Interviewer: How does a binder grip exposed hydrophobic helices while also satisfying the charged and polar groups around them? That is the problem at this site on a ribosomal protein L7Ae/L30e/S12e/Gadd45 domain-containing protein from Delphacidae.

The target sequence is: MALVYCERSCDIPDRQRLEAETPDVENRRIGKEVAAVLNGAIKEKRAICGLLAAIRQLELDPFRIACCLLPQHPGADRASHIHTILLQAFCYEQNIAIIQVDSQEKLKHYTSETDCSCVLILQPWSKEKDTLAEKQLLKRIRDFSTLHSIQPIFKLPAT

The starting 92-residue minibinder is: DRSQEDLRLFLRILRRMMSSNPGLRYLYAQLESLAERYVYYAQRAADEELPPAERAEAERQMFGLLERLDRRAEEILRRMRRNRRRRRRRRR

The two are predicted to dock like this:
């Protein structure tokens, strides 16, 4: 991409950060971080899969939810689409971060679940187990969204 | 049926959203009204004791209401996304 090359040349120390990634490369790197955070949550049994289970958790205790992974749903029926919209609206109300990812099938691979229409990642069971990776991920996503003025869809690693 | 259970959860969540977000009360009230009508016709469409013609009419009404629900939900989501972007900019 010409934009990447044209922006590289001015200040070597400051430009090293700018030269490291195009938006597409940064997107895929963030996708790898999402997968890593998800895998950690799965090992700690902090992942809840499926729209129905997620909605129940939102009603029960939304403060336990660190973020919501939301895959693209090509071909979803209208009722499922409405429930997905409602889930998102509820997350916005509760200040729960929504991380859009490219594929439900990739989420199914990581979780070994049959329904990954969404995946909630819960807060760590212990405050001292707060993962720096999860906090850094959410900050990086906020920075990415602000810089590009979009709600990006992150590409998870191929399975 | 799984569809009926999902509709009941949908309605419960909608009522909770109305109680916890008064700034969007008007839009949530419209959603609740449509959702109650949708549940009514969905129950009639699934009622095997009704004549087939009445179940077919209920199905038609049900799908029309579902389309209207979809449009209202999309409007709410668009407004929430817009408000979140404004909050992020204002925090600077």
């Amino acid at each position: 991409m010409a934009l990447v090359y044209c922006e590289r040349s001015c200040d070597i120390p400051d430009r090293q950060r700018l030269e490291a990634e195009t938006p597409d490369v940064e997107n895929r790197r963030i996708g790898k971080e999402v997968a890593a955070v998800l895998n950690g949550a799965i090992k700690e049994k902090r992942a809840i899969c499926g729209l129905l289970a997620a909605i129940r958790q939102l009603e029960l205790d939304p403060f336990r939810i660190a973020c919501c992974l939301l895959p693209q749903h090509p071909g979803a029926d209208r009722a499922s689409h409405i429930h997905t919209i409602l889930l998102q609206a509820f997350c916005y109300e509760q200040n729960i971060a929504i991380i859009q990812v490219d594929s439900q099938e990739k989420l199914k691979h990581y979780t070994s679940e049959t329904d990954c229409s969404c995946v909630l990642i819960l807060q760590p069971w212990s405050k001292e187990k707060d993962t720096l990776a999860e906090k850094q991920l959410l900050k990086r996503i906020r920075d990415f969204s602000t810089l590009h003025s979009i709600q990006p869809i992150f590409k998870l690693p191929a399975t | 049926d799984r569809s009926q259970e999902d509709l009941r959860l949908f309605l419960r969540i909608l009522r909770r959203m109305m109680s916890s977000n008064p700034g969007l009360r008007y839009l949530y009230a419209q959603l609740e009204s449509l959702a109650e009508r949708y549940v009514y016709y969905a129950q009639r469409a699934a009622d095997e004791e009704l004549p087939p013609a009445e179940r077919a009419e209920a199905e038609r009404q049900m799908f029309g209401l579902l389309e209207r629900l979809d449009r209202r939900a999309e409007e709410i989501l668009r407004r929430m996304r817009r408000n979140r972007r404004r909050r992020r900019r204002r925090r600077r």

Designer: The binder meets that surface with its first and third helices. All structures and binding effects here come from computation rather than measurement.

Interviewer: Do the binder substitutions L77R and R84L tighten or loosen the complex?

Designer: They greatly tighten the modelled complex and both enter the running best. In helix 3, R77 keeps leucine's contacts with target I85, Q88 and Y92 and adds a hydrogen bond to Q88. Binder L84 retains target Y92 and gains N95. Either substitution could be responsible.

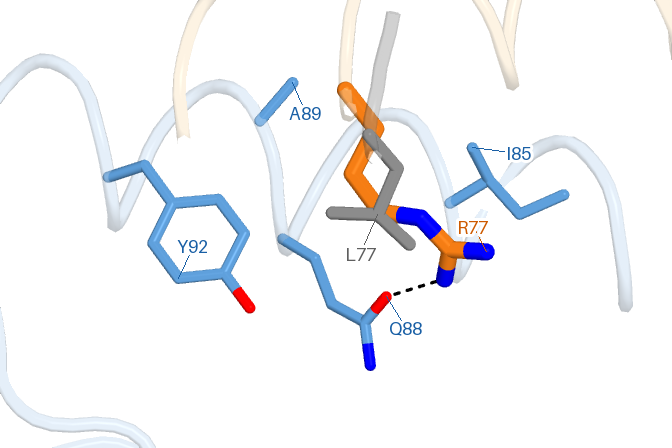
L77R beside target I85, Q88, A89 and Y92, with the old side chain gray, the new orange and target residues blue. Throughout, dashed lines are the polar contacts of just the one model drawn; only those that persist from model to model count as bonds in the text.

Interviewer: Would L84I with R89M count as affinity maturation?

Designer: No, predicted affinity erodes sharply. I84 loses target Y92 and only grazes N95, while binder position 89 has no steady contact either way. Isoleucine's branching near the backbone may fit poorly here.

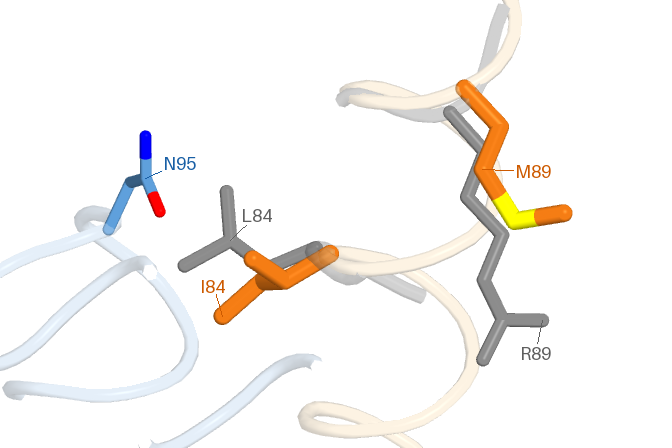
L84I and R89M with target N95, the old binder overlaid on the new pose.

Interviewer: Does the variant with R16Q and E67R lose affinity?

Designer: Yes, predicted affinity falls. Neutral glutamine gives up the salt bridge to target E59, a plausible cause. Binder R67, like the glutamate before it, only brushes target R78.

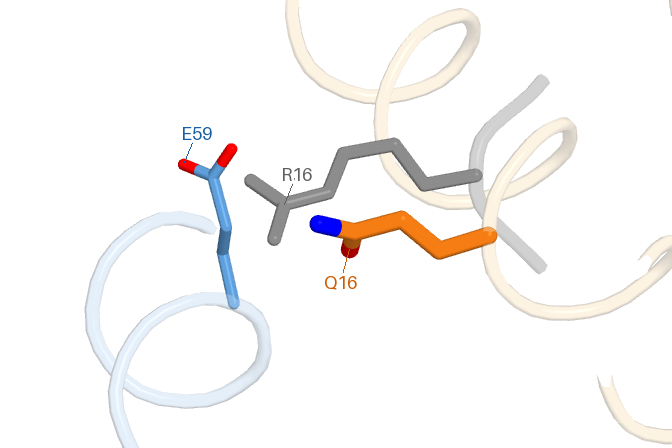
R16Q beside target E59.

Interviewer: With F10M and D70E, is binding tighter or looser than in the running best?

Designer: Tighter, the model predicts, and both carry forward. Flexible M10 keeps phenylalanine's contacts with target I55, H83, L86 and F90. E70 retains target I82 and the R78 salt bridge, and its longer chain now hydrogen-bonds to target H81. Their contributions aren't separated.

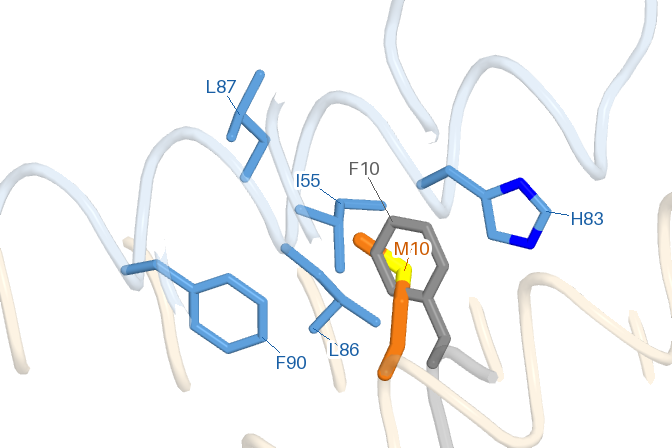
F10M among target I55, H83, L86, L87 and F90.

Interviewer: Do L7Q and L31R strengthen binding?

Designer: No, predicted binding is far weaker. Neither leucine had much target contact. Q7 hydrogen-bonds to target D77 and meets H83, but R31 finds no steady partner. The pose shifts, parting binder M10 from target L86. Perhaps the leucines support the binder's own fold.

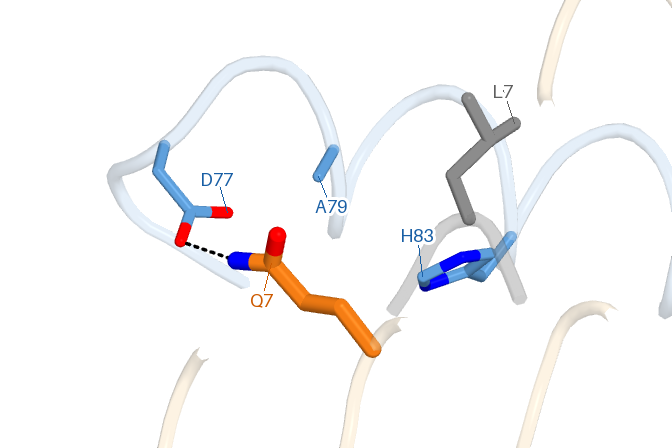
L7Q near target D77, A79 and H83, the old binder overlaid on the new pose.

Interviewer: How would L66Q change the interaction?

Designer: It would weaken it greatly, by prediction. Leucine lies against target R78, A79 and I82; glutamine meets H81 and I82 in a shifted pose, and binder E70 loses its salt bridge. A hydrophobic side chain here seems to position helix 3.

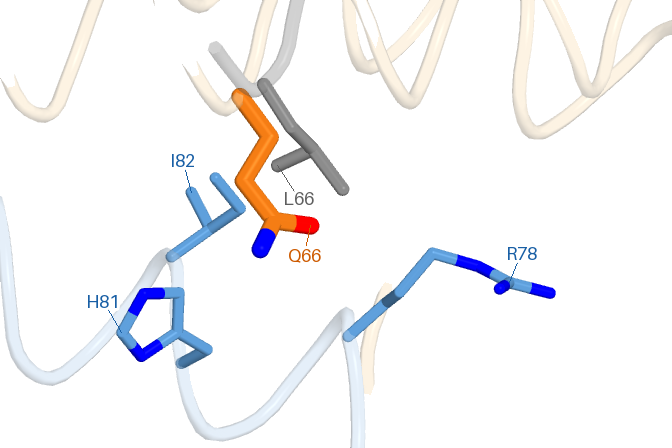
L66Q near target R78, H81 and I82, the old binder overlaid on the new pose.

Interviewer: Does L14V tighten or loosen the complex?

Designer: Neither; the modelled complex is about as tight, so L14 stays. The shorter valine loses target F90 and skims L86, suggesting that this particular contact is dispensable.

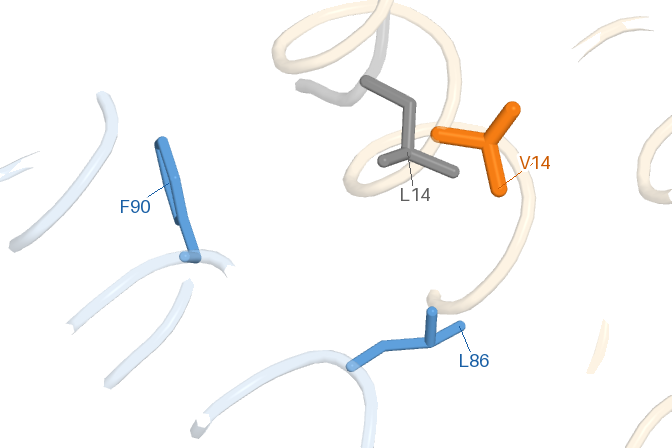
L14V beside target L86 and F90.

Interviewer: Would R77F mature affinity?

Designer: No, predicted affinity drops steeply. Phenylalanine still touches target I85, Q88 and Y92 but cannot hydrogen-bond to Q88, and binder R81 loses some contacts too. Arginine probably suits this spot by combining a long nonpolar stem with a polar tip.

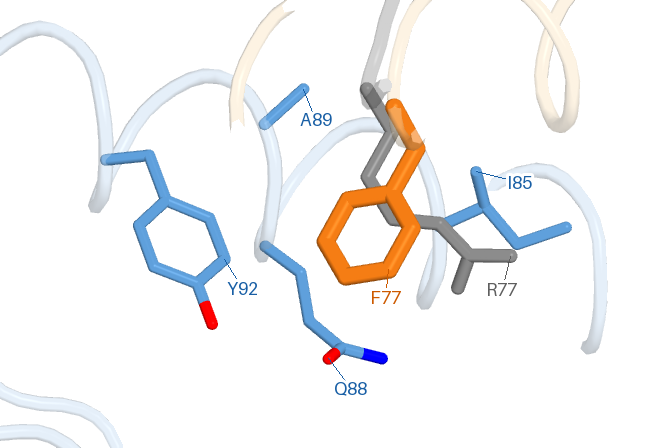
R77F beside target I85, Q88, A89 and Y92.

Interviewer: Does the variant with R81N and L84M lose affinity?

Designer: Yes, the predicted loss is large, and the pose moves. N81 gives up target Y92 and hydrogen bonds to the H148 and S149 backbone. M84 also loses target Y92, hardly reaching N95. Releasing that ring at both positions may be the cost.

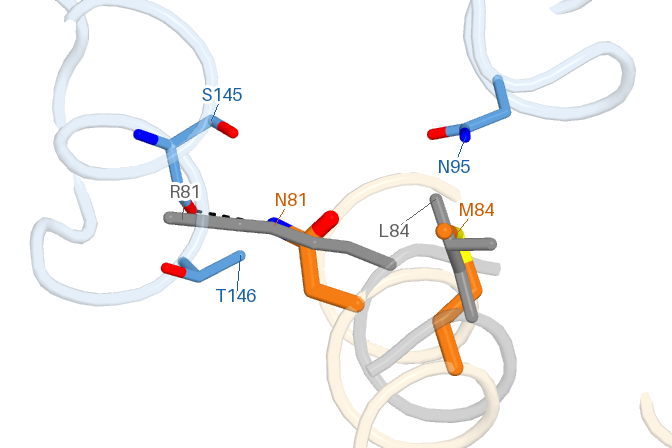
R81N and L84M with target N95, S145 and T146, the old binder overlaid on the new pose.

Interviewer: With M10R and R77T, is binding tighter or looser than in the running best?

Designer: Far looser in the model. R10 keeps only target H83, abandoning I55, L86 and F90, a patch likely unsuited to charge. T77 hydrogen-bonds to the backbone of target I85 but loses Q88. Both could hurt.

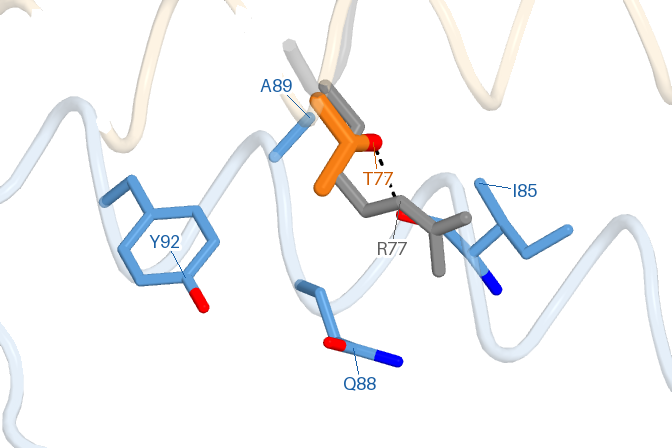
R77T beside target I85, Q88, A89 and Y92.

Interviewer: Does D6I strengthen binding?

Designer: Yes, predicted binding strengthens, and I6 joins the running best. In helix 1, aspartate scarcely reached target L52 and H83; isoleucine rests against both and L51. Replacing a charge with hydrocarbon beside those leucines probably explains the gain.

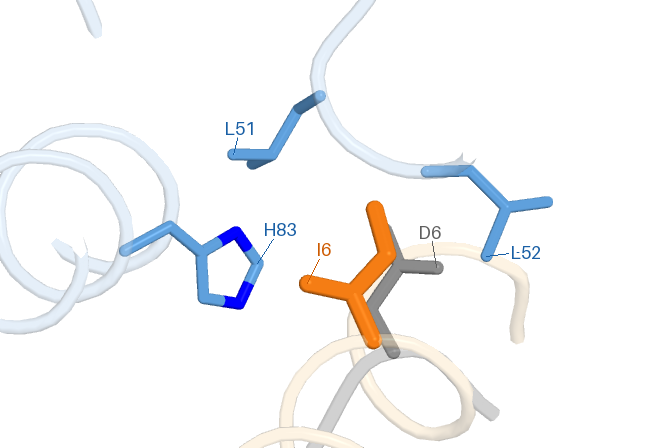
D6I beside target L51, L52 and H83.

Interviewer: How would R88A change the interaction?

Designer: Predicted binding hardly changes, so R88 stays. Alanine still touches target T146 but loses hydrogen bonds to N95, R142, S145 and T146. Their value may be offset by competition from water or by arginine's repulsion from target R142.

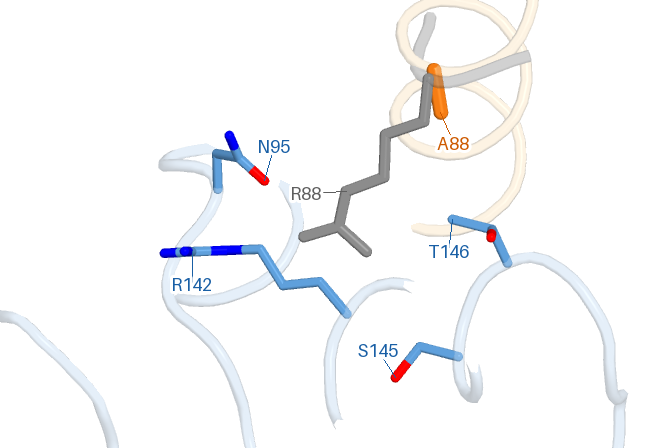
R88A among target N95, R142, S145 and T146.

Interviewer: Do I13V and E70S tighten or loosen the complex?

Designer: Modelled binding is about level, and neither is kept. V13 retains target E59 and F90 but loses I55 and L58. S70 keeps only target I82, suggesting that glutamate's bonds to R78 and H81 aren't essential.

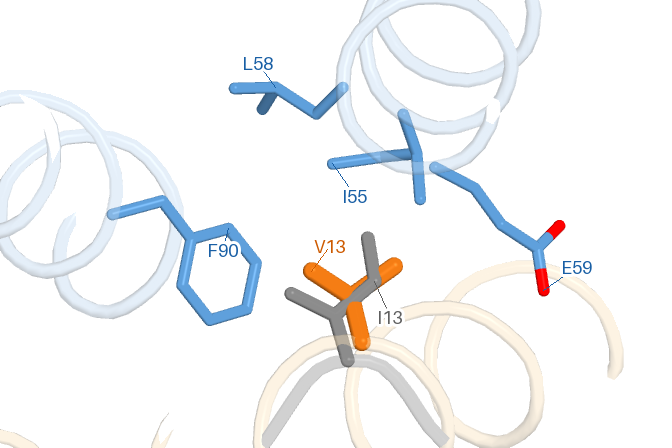
I13V among target I55, L58, E59 and F90.

Interviewer: Would I6M with N21H mature affinity?

Designer: No, predicted affinity stays flat, and the pair is dropped. Methionine covers target L51, L52 and H83 as isoleucine does. In a binder loop, H21 turns a faint contact with target E93 into a hydrogen bond, without evident benefit.

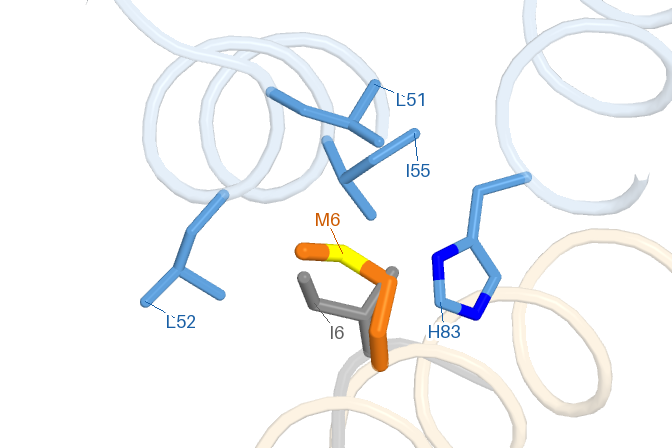
I6M beside target L51, L52, I55 and H83.

Interviewer: Does the variant with E5R and R81L lose affinity?

Designer: No, predicted affinity is preserved, though the running best stands. R5 loses the salt bridge to target R56. L81 loses hydrogen bonds to the backbone of target S145, H148 and S149 but, unlike asparagine, stays against Y92, which may matter more.

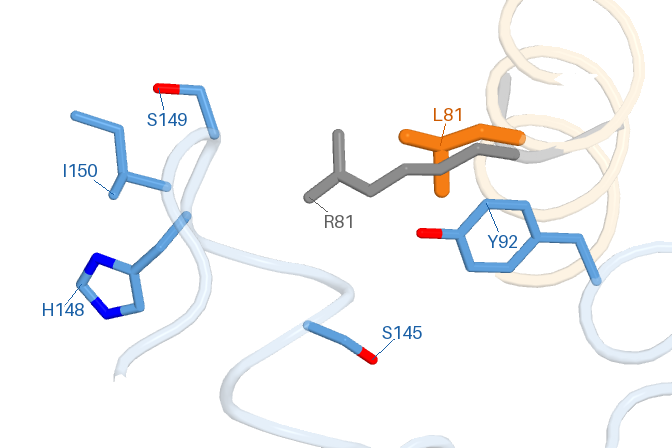
R81L among target Y92, S145, H148, S149 and I150.

Interviewer: With E67K and R92T, is binding tighter or looser than in the running best?

Designer: About the same by prediction, so neither carries forward. K67 brings a like charge against target R78, which glutamate only grazed, and T92 loses the salt bridge to target D143. These peripheral charges appear to count for little.

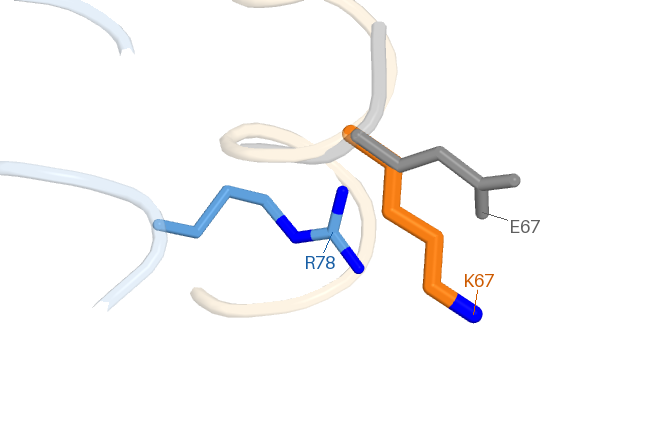
E67K beside target R78.

Interviewer: Do A73L and R81E strengthen binding?

Designer: No, predicted binding is much weaker. L73 adds target I82 to I85 and L86, yet helix 1 loses contacts with target L51, L58 and F90. E81 keeps only target Y92, as the tolerated leucine did. Crowding at binder position 73 or negative charge at 81 could be responsible; this trial cannot distinguish them.

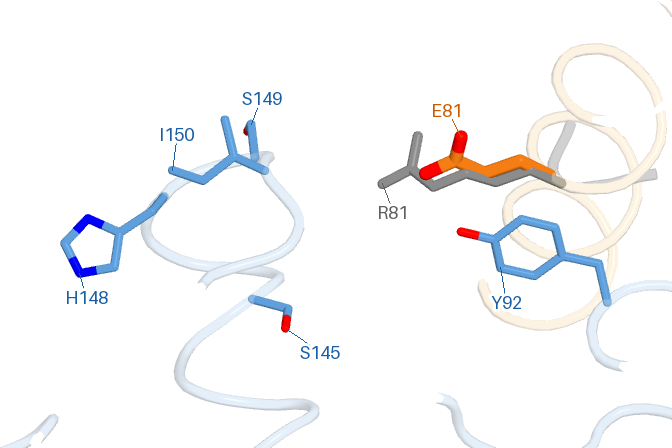
R81E among target Y92, S145, H148, S149 and I150.

Interviewer: Which design is best overall?

Designer: The one carrying D6I, F10M, D70E, L77R and R84L. It is predicted to bind far better than the start, with a confidently modelled interface.

Its sequence is: DRSQEILRLMLRILRRMMSSNPGLRYLYAQLESLAERYVYYAQRAADEELPPAERAEAERQMFGLLERLERRAEEIRRRMRRNLRRRRRRRR

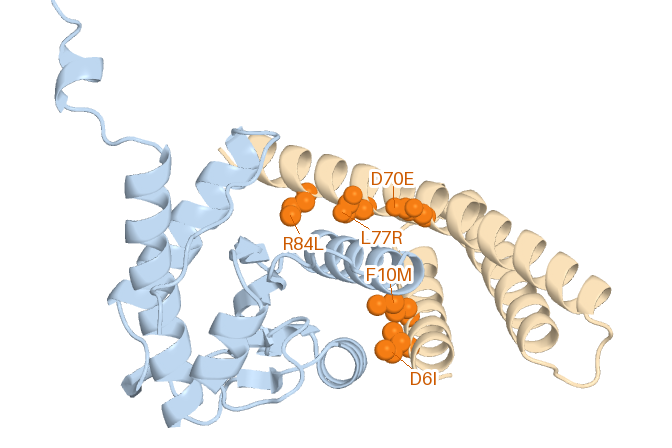
The final complex, target pale blue and binder pale orange, with side chains that differ from the start as orange spheres.

Interviewer: What does this target want from a binder?

Designer: On helix 1, the predictions favor hydrophobic side chains at positions 6 and 10, covering target L51, L52, I55, L86 and F90, and probably arginine at 16 facing target E59. On helix 3, they favor leucine at 66 near target R78 and A79, arginine at 77 reaching target Q88, and probably leucine at 84 with arginine or leucine at 81 against target Y92.

They disfavor glutamine at binder position 66 and phenylalanine at 77. Paired substitutions also caution, less certainly, against charge at 10, polar residues at 7 and 31, bulk at 73 and an acid at 81. Several peripheral salt bridges and hydrogen bonds can go at little predicted cost.